# Mutating a minibinder against a flavodoxin-like protein

The target is a flavodoxin-like domain-containing protein from an Actinomycetota bacterium, possibly just one domain of it.

Target sequence: MKVLILYESRFGNGKKLCEQLKELFISKGHDAETCSVLDTGPGKLPEADFYVFSAPTRMFMLAPAMKSFLKNFKPSKEGSKYALMTTYLNPQVKALANMEKLLKPKNMVKVTNGFTVKVLGTEGPMEDGYGQKLEEFADKIIEVL

Starting binder: SALARAQRQLALLERDMQVALEDFGREYPDLDVPRLQRIFAELKQGFERGELTVAEVARRFAAELKQAVDELDAARQ

Backbone model:
Amino acid sequence: MKVLILYESRFGNGKKLCEQLKELFISKGHDAETCSVLDTGPGKLPEADFYVFSAPTRMFMLAPAMKSFLKNFKPSKEGSKYALMTTYLNPQVKALANMEKLLKPKNMVKVTNGFTVKVLGTEGPMEDGYGQKLEEFADKIIEVL
Amino acid sequence: SALARAQRQLALLERDMQVALEDFGREYPDLDVPRLQRIFAELKQGFERGELTVAEVARRFAAELKQAVDELDAARQ
């Protein structure tokens, strides 16, 4: 099973989070790859069995590059499963719901609750305890691969 | 102190706003960034005068940004 982790990150928090998630999947016996949506359009993605989408919340909204990416995104196959992640500075976090709404017409299946993590500044660090929370998130995804 | 904590919170909010305007400005070339910056400056002055909390500055600015983005999305359809 191949997990594709698609992310938008400018200041490193989301990238670090997604690289850690990738290493968790690999350490647990699953193939995983990260891909920045700032570098790659939706038509050039490798095939995958499972998707994780990660983007920051910006002034309470989904970051706009991920919004644009998801408007044109199509999974490799119907019924593909996905999970969602966001980083936030301010607690009104709409990015997960925004991404889910954009993915609803793509004939995909959301699994597990979305992952949220507070960043303490634009460039970090992320809040204490996020690593354990991330491992639990990865484990829940593995249960349904 | 409470004031120092609020001032740190405002600084983080201003950074979030600046990053948001860069990100949204990249995806929406017609976004009136100077107008939105003036709106934030006015809200920041309201905080400095004790008229607004940081949470109120954040809420009001986010609403202005959302409205501006929604108008541009509607024009694209």

Every structure and binding outcome described here comes from computation rather than experiment.

## K66A

The first mutant, K66A, is computed to be favorable and becomes the working design. Lys66, in the binder's third helix, rests against target Met61, and alanine keeps that contact. The contacts alone do not explain the gain, though a small nonpolar side chain may suit a methionine neighbor better than a long, charged one.

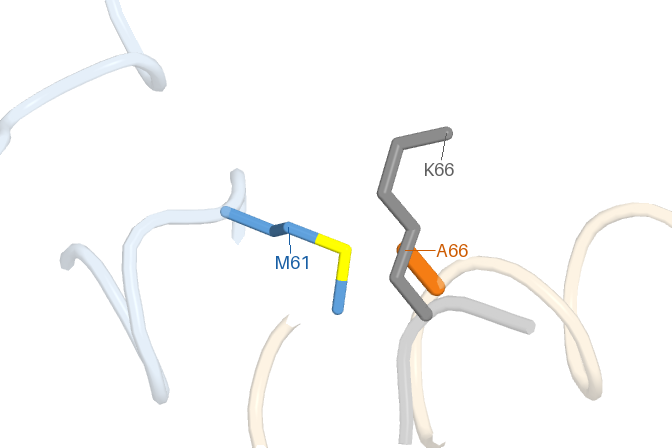
K66A beside target Met61, with the old side chain in gray, the new one in orange and target residues in blue. Throughout, dashed lines are the polar contacts of just the one model drawn; the description keeps to bonds found in a majority of the models.

## R59Q

R59Q is computed to be neutral, so the working design stays as it is. Binder Arg59, also in helix 3, only grazes target Phe60, and glutamine brushes both Phe60 and Gln92. With so little contact either way, the positive charge here seems to contribute little.

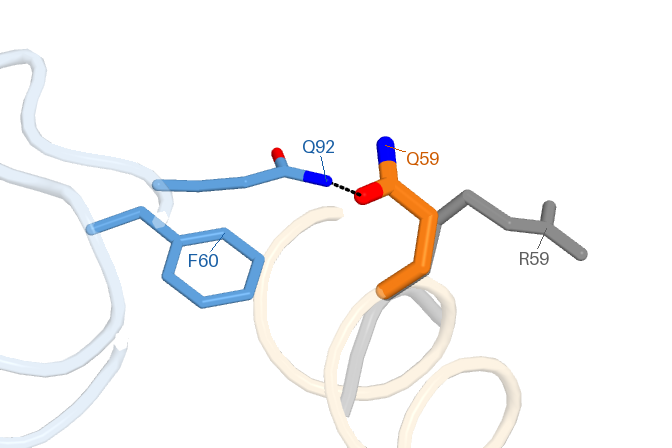
R59Q with target Phe60 and Gln92.

## A20E

Changing binder Ala20 to glutamate is computed to be strongly unfavorable, and the mutant is dropped. This alanine in helix 1 sits against target Arg58 and Met59. Glutamate keeps both contacts, reaches target Phe60 and hydrogen-bonds to the backbone of Met59 and Phe60.

The cost appears nearby. Binder Asp16 loses its own hydrogen bond to the target's Met59 backbone and its contact with Leu89, while binder Val19 loses touch with target Arg58. The larger side chain probably disturbs the fit of the helix against this loop, a reminder to check a mutation's neighbors as well as its new bonds.

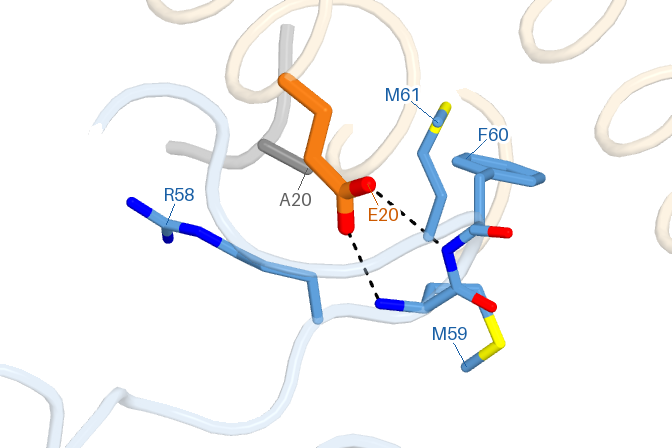
A20E with target Arg58, Met59, Phe60 and Met61.

## D23E

D23E is computed to be favorable and joins K66A in the working design. In helix 1, binder Asp23 forms salt bridges with target Arg10 and Arg58 and touches Pro64, although it also lies near the like-charged Glu8 of the target. Glutamate retains all of this, and its extra methylene lets it pack against both arginines. That added reach is a plausible source of the gain.

Elsewhere, binder Arg15 gains a salt bridge to target Glu123, while binder Ala20 and Arg26 lose their packing against target Arg58 and Arg10, respectively.

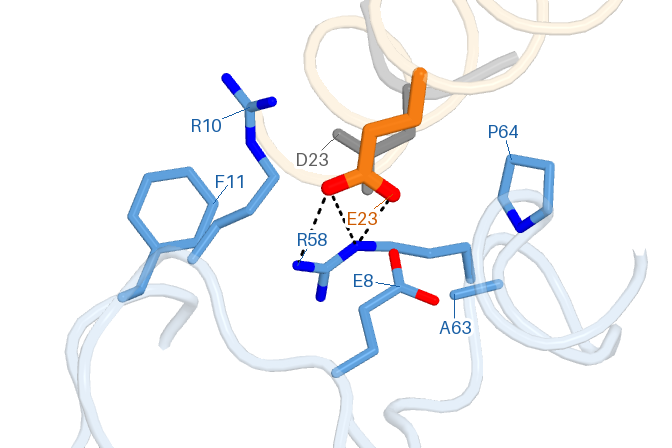
D23E with target Glu8, Arg10, Phe11, Arg58 and Pro64.

## A62G

Glycine in place of binder Ala62 is computed to be unfavorable and is not kept. The alanine's methyl group projects from helix 3 onto target Met59 and Phe60, whereas glycine hardly reaches either. Losing this small hydrophobic contact probably matters, and glycine also tends to destabilize helices.

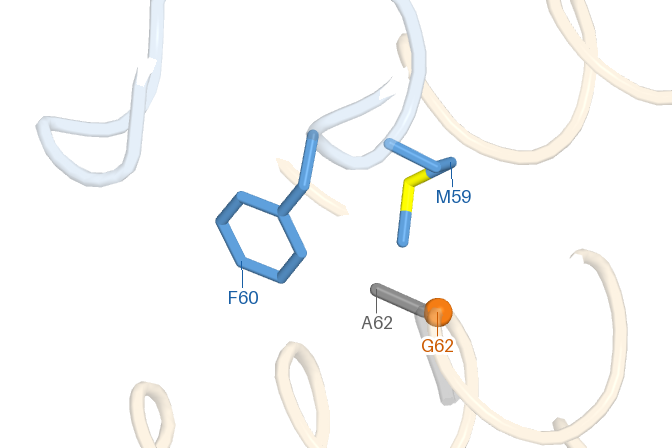
A62G with target Met59 and Phe60.

## F24W/E27D/A62L

The triple mutant F24W/E27D/A62L is computed to be strongly unfavorable and is discarded. In the working design, binder Phe24 lies against target Met61 and Pro64, binder Glu27 against target Pro64 and Ala65, and binder Ala62 against target Met59 and Phe60.

The mutant cannot be placed on the target with confidence, so there are no reliable new contacts to compare. Tryptophan and leucine both add bulk at existing packing sites, which could cause crowding, but no single mutation can be blamed.

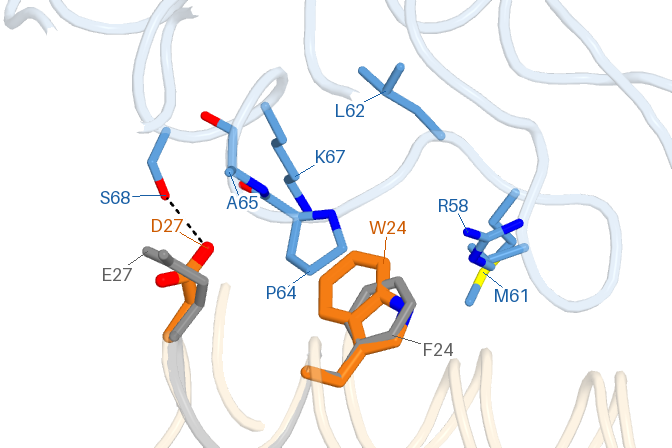
F24W and E27D with target Met61, Pro64, Ala65 and Ser68.

## R15F

For R15F, the change is computed to be unfavorable, and the working design keeps its arginine. Binder Arg15, in helix 1, forms a salt bridge with target Glu123. Phenylalanine offers that carboxylate neither a charge nor a hydrogen bond, and makes only glancing contact with target Thr122. The likely cost is a polar interaction lost with little packing in return.

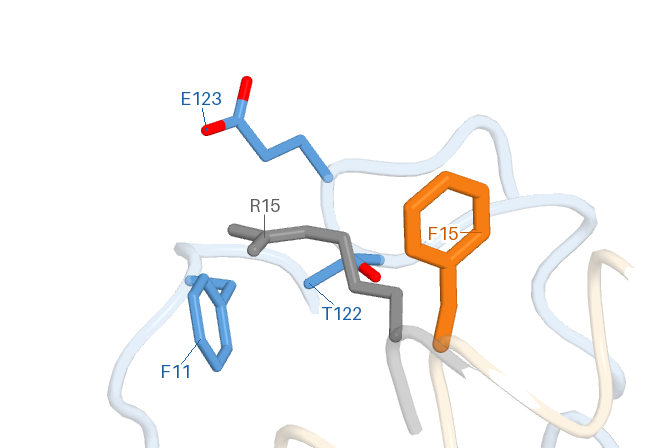
R15F with target Phe11, Thr122 and Glu123.

## A20R

A20R is computed to be strongly unfavorable and is set aside. Binder Ala20 rests on target Met59, but with arginine there the prediction finds no dependable binding arrangement. Glutamate and arginine carry opposite charges and both fare badly at this position, which points to size as the shared problem.

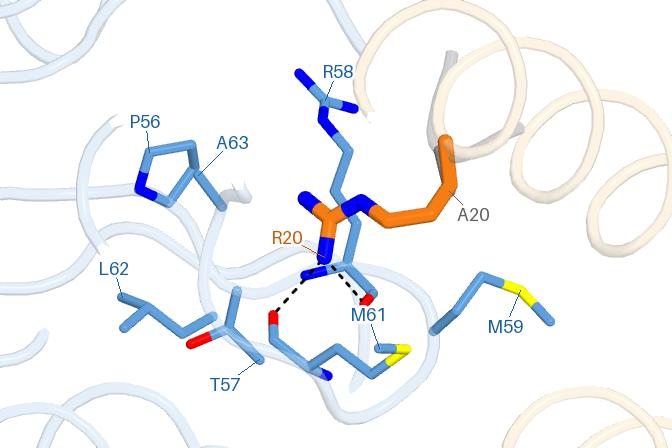
A20R with target Thr57, Arg58, Met59 and Met61.

## D16E/A20S/R59T

Together, D16E/A20S/R59T are computed to be favorable, and all three enter the working design. Binder Asp16, in helix 1, hydrogen-bonds to the target's Met59 backbone and to Asn90, and packs against Met59 and Leu89. Glutamate keeps the backbone bond and the packing, but trades Asn90 for hydrogen bonds to target Thr122, one involving backbone atoms.

Binder Ser20 remains small and touches target Arg58 and Met59 only lightly, where alanine packed against Met59. Binder Thr59 is peripheral, like the arginine before it, skimming target Phe60 and Gln92. Binder Arg15 and Val19 also gain packing against target Glu123 and Thr122, respectively. Closer engagement of that loop may explain the improvement, but the credit cannot be divided among the three mutations.

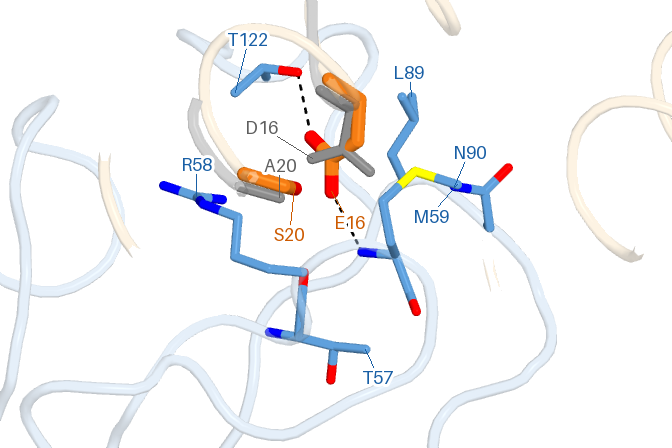
D16E and A20S with target Arg58, Met59, Leu89, Asn90 and Thr122.

## R15M/E27R/Y28R

The combination R15M/E27R/Y28R is computed to be strongly unfavorable and goes no further. Methionine at binder position 15 packs against target Thr122 but gives up arginine's salt bridge to Glu123. Binder Arg27 keeps the glutamate's contacts with target Pro64 and Ala65 and adds Ser68. In the loop after helix 1, binder Tyr28 hydrogen-bonds to target Lys67, whereas its arginine replacement finds no stable partner.

Binder Glu16 and Val19 also lose their interactions with target Thr122. Polar contacts thus disappear at both ends of the helix, and the added positive charge may be unwelcome near target Lys67. Any of these could contribute.

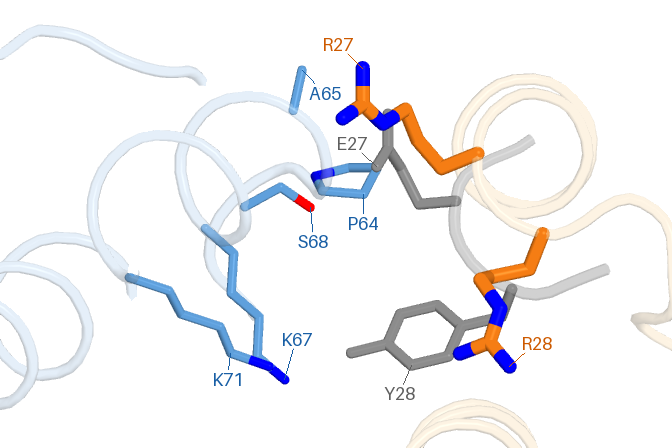
E27R and Y28R with target Pro64, Ala65, Lys67, Ser68 and Lys71.

## M17F

With M17F the effect is computed to be negligible, and methionine stays. Both side chains, at this position in the binder's first helix, make only marginal contact with target Met59. The aromatic ring is tolerated but adds no real packing against the target.

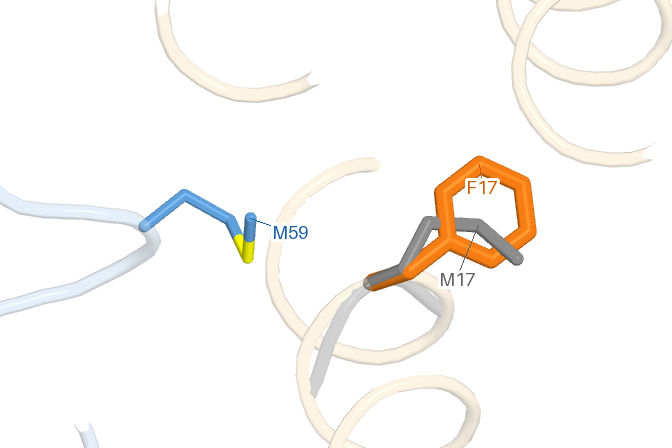
M17F with target Met59.

## A58N

A58N is computed to be neutral and is not adopted. Binder Ala58, in helix 3, contacts target Phe60, and asparagine does the same. Elsewhere, binder Glu16 gains a salt bridge to target Arg58, and binder Met17 and Arg26 pack against target Met59 and Arg10, respectively, while binder Val19 loses contact with target Arg58. These shifts bring no net predicted benefit.

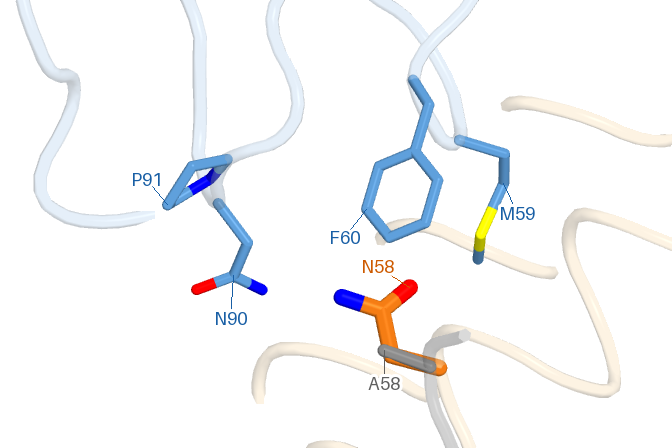
A58N with target Met59, Phe60, Asn90 and Pro91.

## E23Q

Removing the charge with E23Q is computed to be neutral, leaving Glu23 in the working design. Glutamine loses the salt bridges to target Arg10 and Arg58, but it still packs against Arg10 and Pro64, hydrogen-bonds to Arg58, and avoids the like-charge encounter with target Glu8. Binder Glu16 picks up a salt bridge to target Arg58, and binder Ser20 settles against target Met59.

These changes may offset one another. Since glutamate improves on aspartate and glutamine matches glutamate, length and polarity appear more important here than charge.

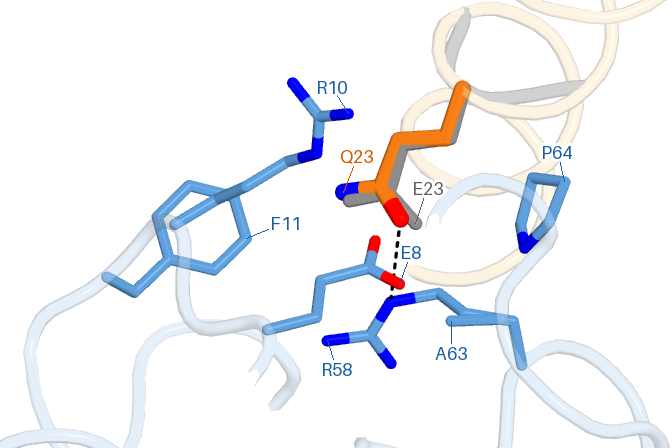
E23Q with target Glu8, Arg10, Arg58 and Pro64.

## E16D

The reversion E16D is computed to be neutral, so Glu16 is retained. Aspartate preserves the hydrogen bond to the target's Met59 backbone, the packing against Met59 and Leu89, and the backbone hydrogen bond with Thr122. It exchanges the other Thr122 bond for one to target Asn90, and binder Ser20 gains packing against target Met59.

Either acid seems to serve. This suggests that the gain from D16E/A20S/R59T does not depend on the longer side chain at position 16.

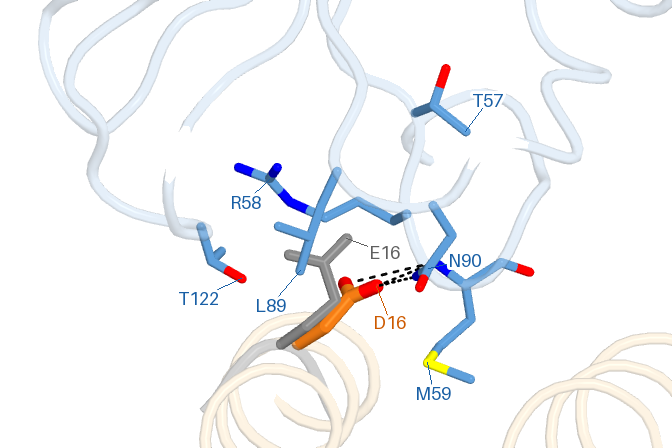
E16D with target Arg58, Met59, Leu89, Asn90 and Thr122.

## R15N

Asparagine in place of binder Arg15 is computed to be about as favorable as the arginine, and the working design is unchanged. A hydrogen bond to target Glu123 replaces the salt bridge and packing. Binder Glu16 loses its backbone hydrogen bond with target Thr122 but gains a salt bridge to target Arg58. Set beside R15F, this suggests that Glu123 benefits from a polar partner, which need not be charged.

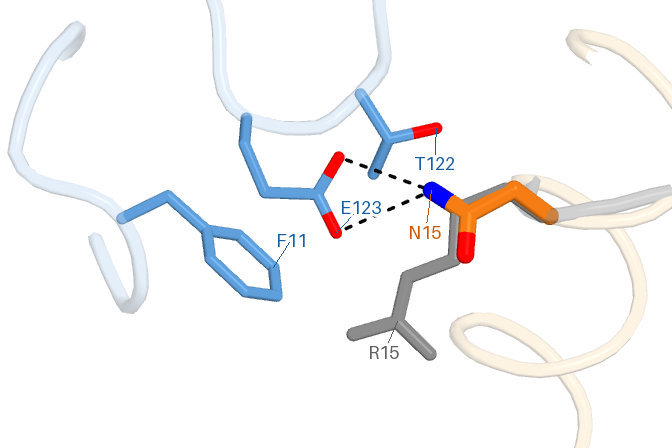
R15N with target Phe11, Thr122 and Glu123.

## E27V

The effect of E27V is computed to be negligible, and it is not carried forward. Binder Glu27, late in helix 1, lies against target Pro64 and Ala65, while the shorter valine reaches only Pro64. Neither the carboxylate nor the Ala65 contact appears essential.

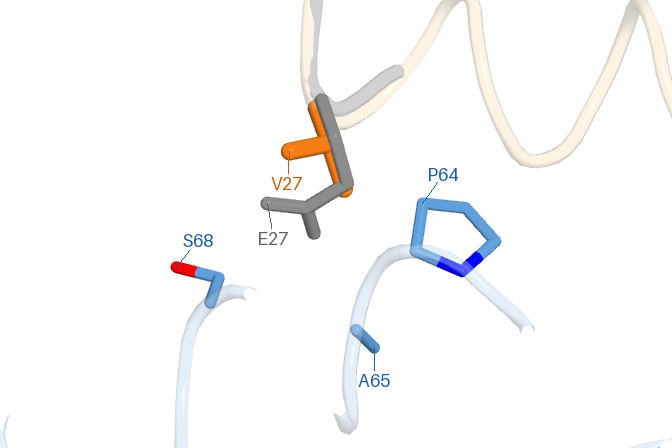
E27V with target Pro64, Ala65 and Ser68.

## F61V

F61V is also computed to be neutral, and phenylalanine remains. Binder Phe61, in helix 3, packs against target Met59, which valine scarcely reaches. Binder Met17 gains packing against that same methionine and may compensate for the missing ring.

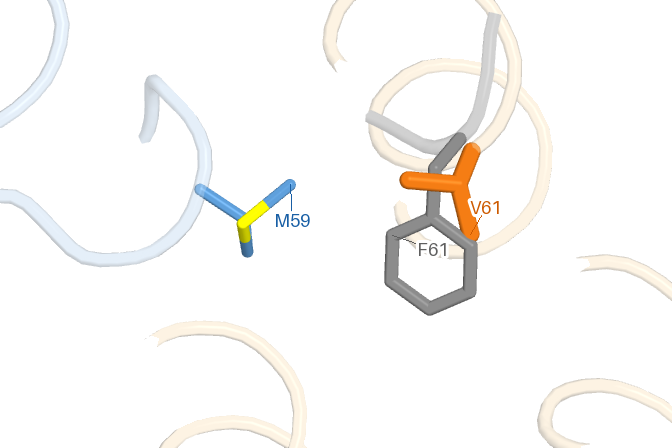
F61V with target Met59.

## L12R/F24A/E27Q

Combining L12R/F24A/E27Q is computed to be strongly unfavorable, and the mutant is rejected. Binder Leu12, in helix 1, lightly touches target Leu89, Leu120, Gly121 and Thr122. Binder Phe24 covers target Met61 and Pro64, and binder Glu27 meets target Pro64 and Ala65.

No trustworthy complex is predicted for the mutant. Given the tolerance for valine at position 27, losing the Phe24 ring or putting a charge near the target's leucines seems the likelier cause, but neither is tested alone.

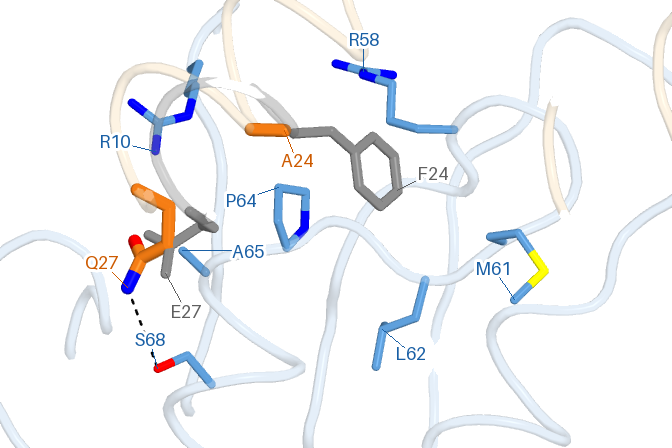
F24A and E27Q with target Met61, Pro64, Ala65 and Ser68.

## The final design

The best design carries D16E/A20S/D23E/R59T/K66A. It is computed to be far more favorable than the starting binder, and its interface is predicted with confidence.

Final binder: SALARAQRQLALLEREMQVSLEEFGREYPDLDVPRLQRIFAELKQGFERGELTVAEVATRFAAELAQAVDELDAARQ

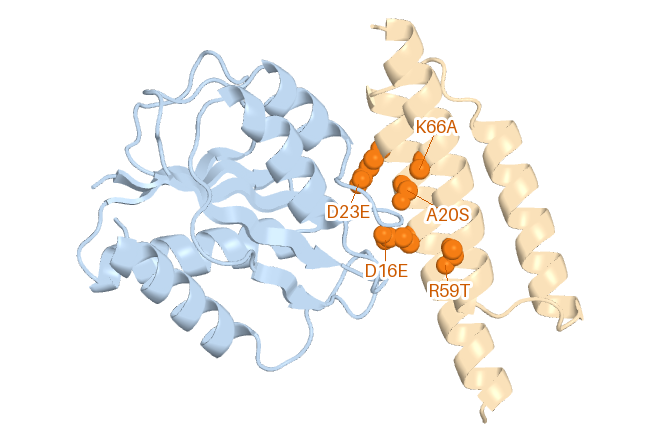
The final complex, with the target in pale blue, the binder in pale orange and side chains that differ from the start as orange spheres.

## What this target wants from a binder

The predictions favor a close, largely hydrophobic fit around the target's Met59, Phe60 and Met61 loop and nearby Pro64. Binder Leu13, Phe24, Ala58, Phe61, Ala62, Leu65 and Ala66 supply it, while binder Val19 meets target Phe11, Arg58 and Thr122. Alanine is preferred to glycine at position 62 and to lysine at 66. Position 20 should stay small, as alanine or serine. Keeping Phe24 is prudent, although its replacements appear only alongside other mutations.

Around this patch, the predictions favor well-placed polar groups on the binder. Position 16 takes aspartate or glutamate to bond with the target's Met59 backbone. Position 23 takes glutamate or glutamine to reach target Arg10 and Arg58, and position 15 takes arginine or asparagine to engage target Glu123. Binder Tyr28 hydrogen-bonds to target Lys67, and binder Asp73 forms salt bridges with target Lys67 and Lys71, though neither is tested in isolation.

Binder positions 17, 27, 58, 59 and 61 tolerate the single substitutions tried, without predicted gain. The changes to avoid are long, charged side chains at position 20, glycine at 62, and a nonpolar group at 15 that leaves target Glu123 without its partner.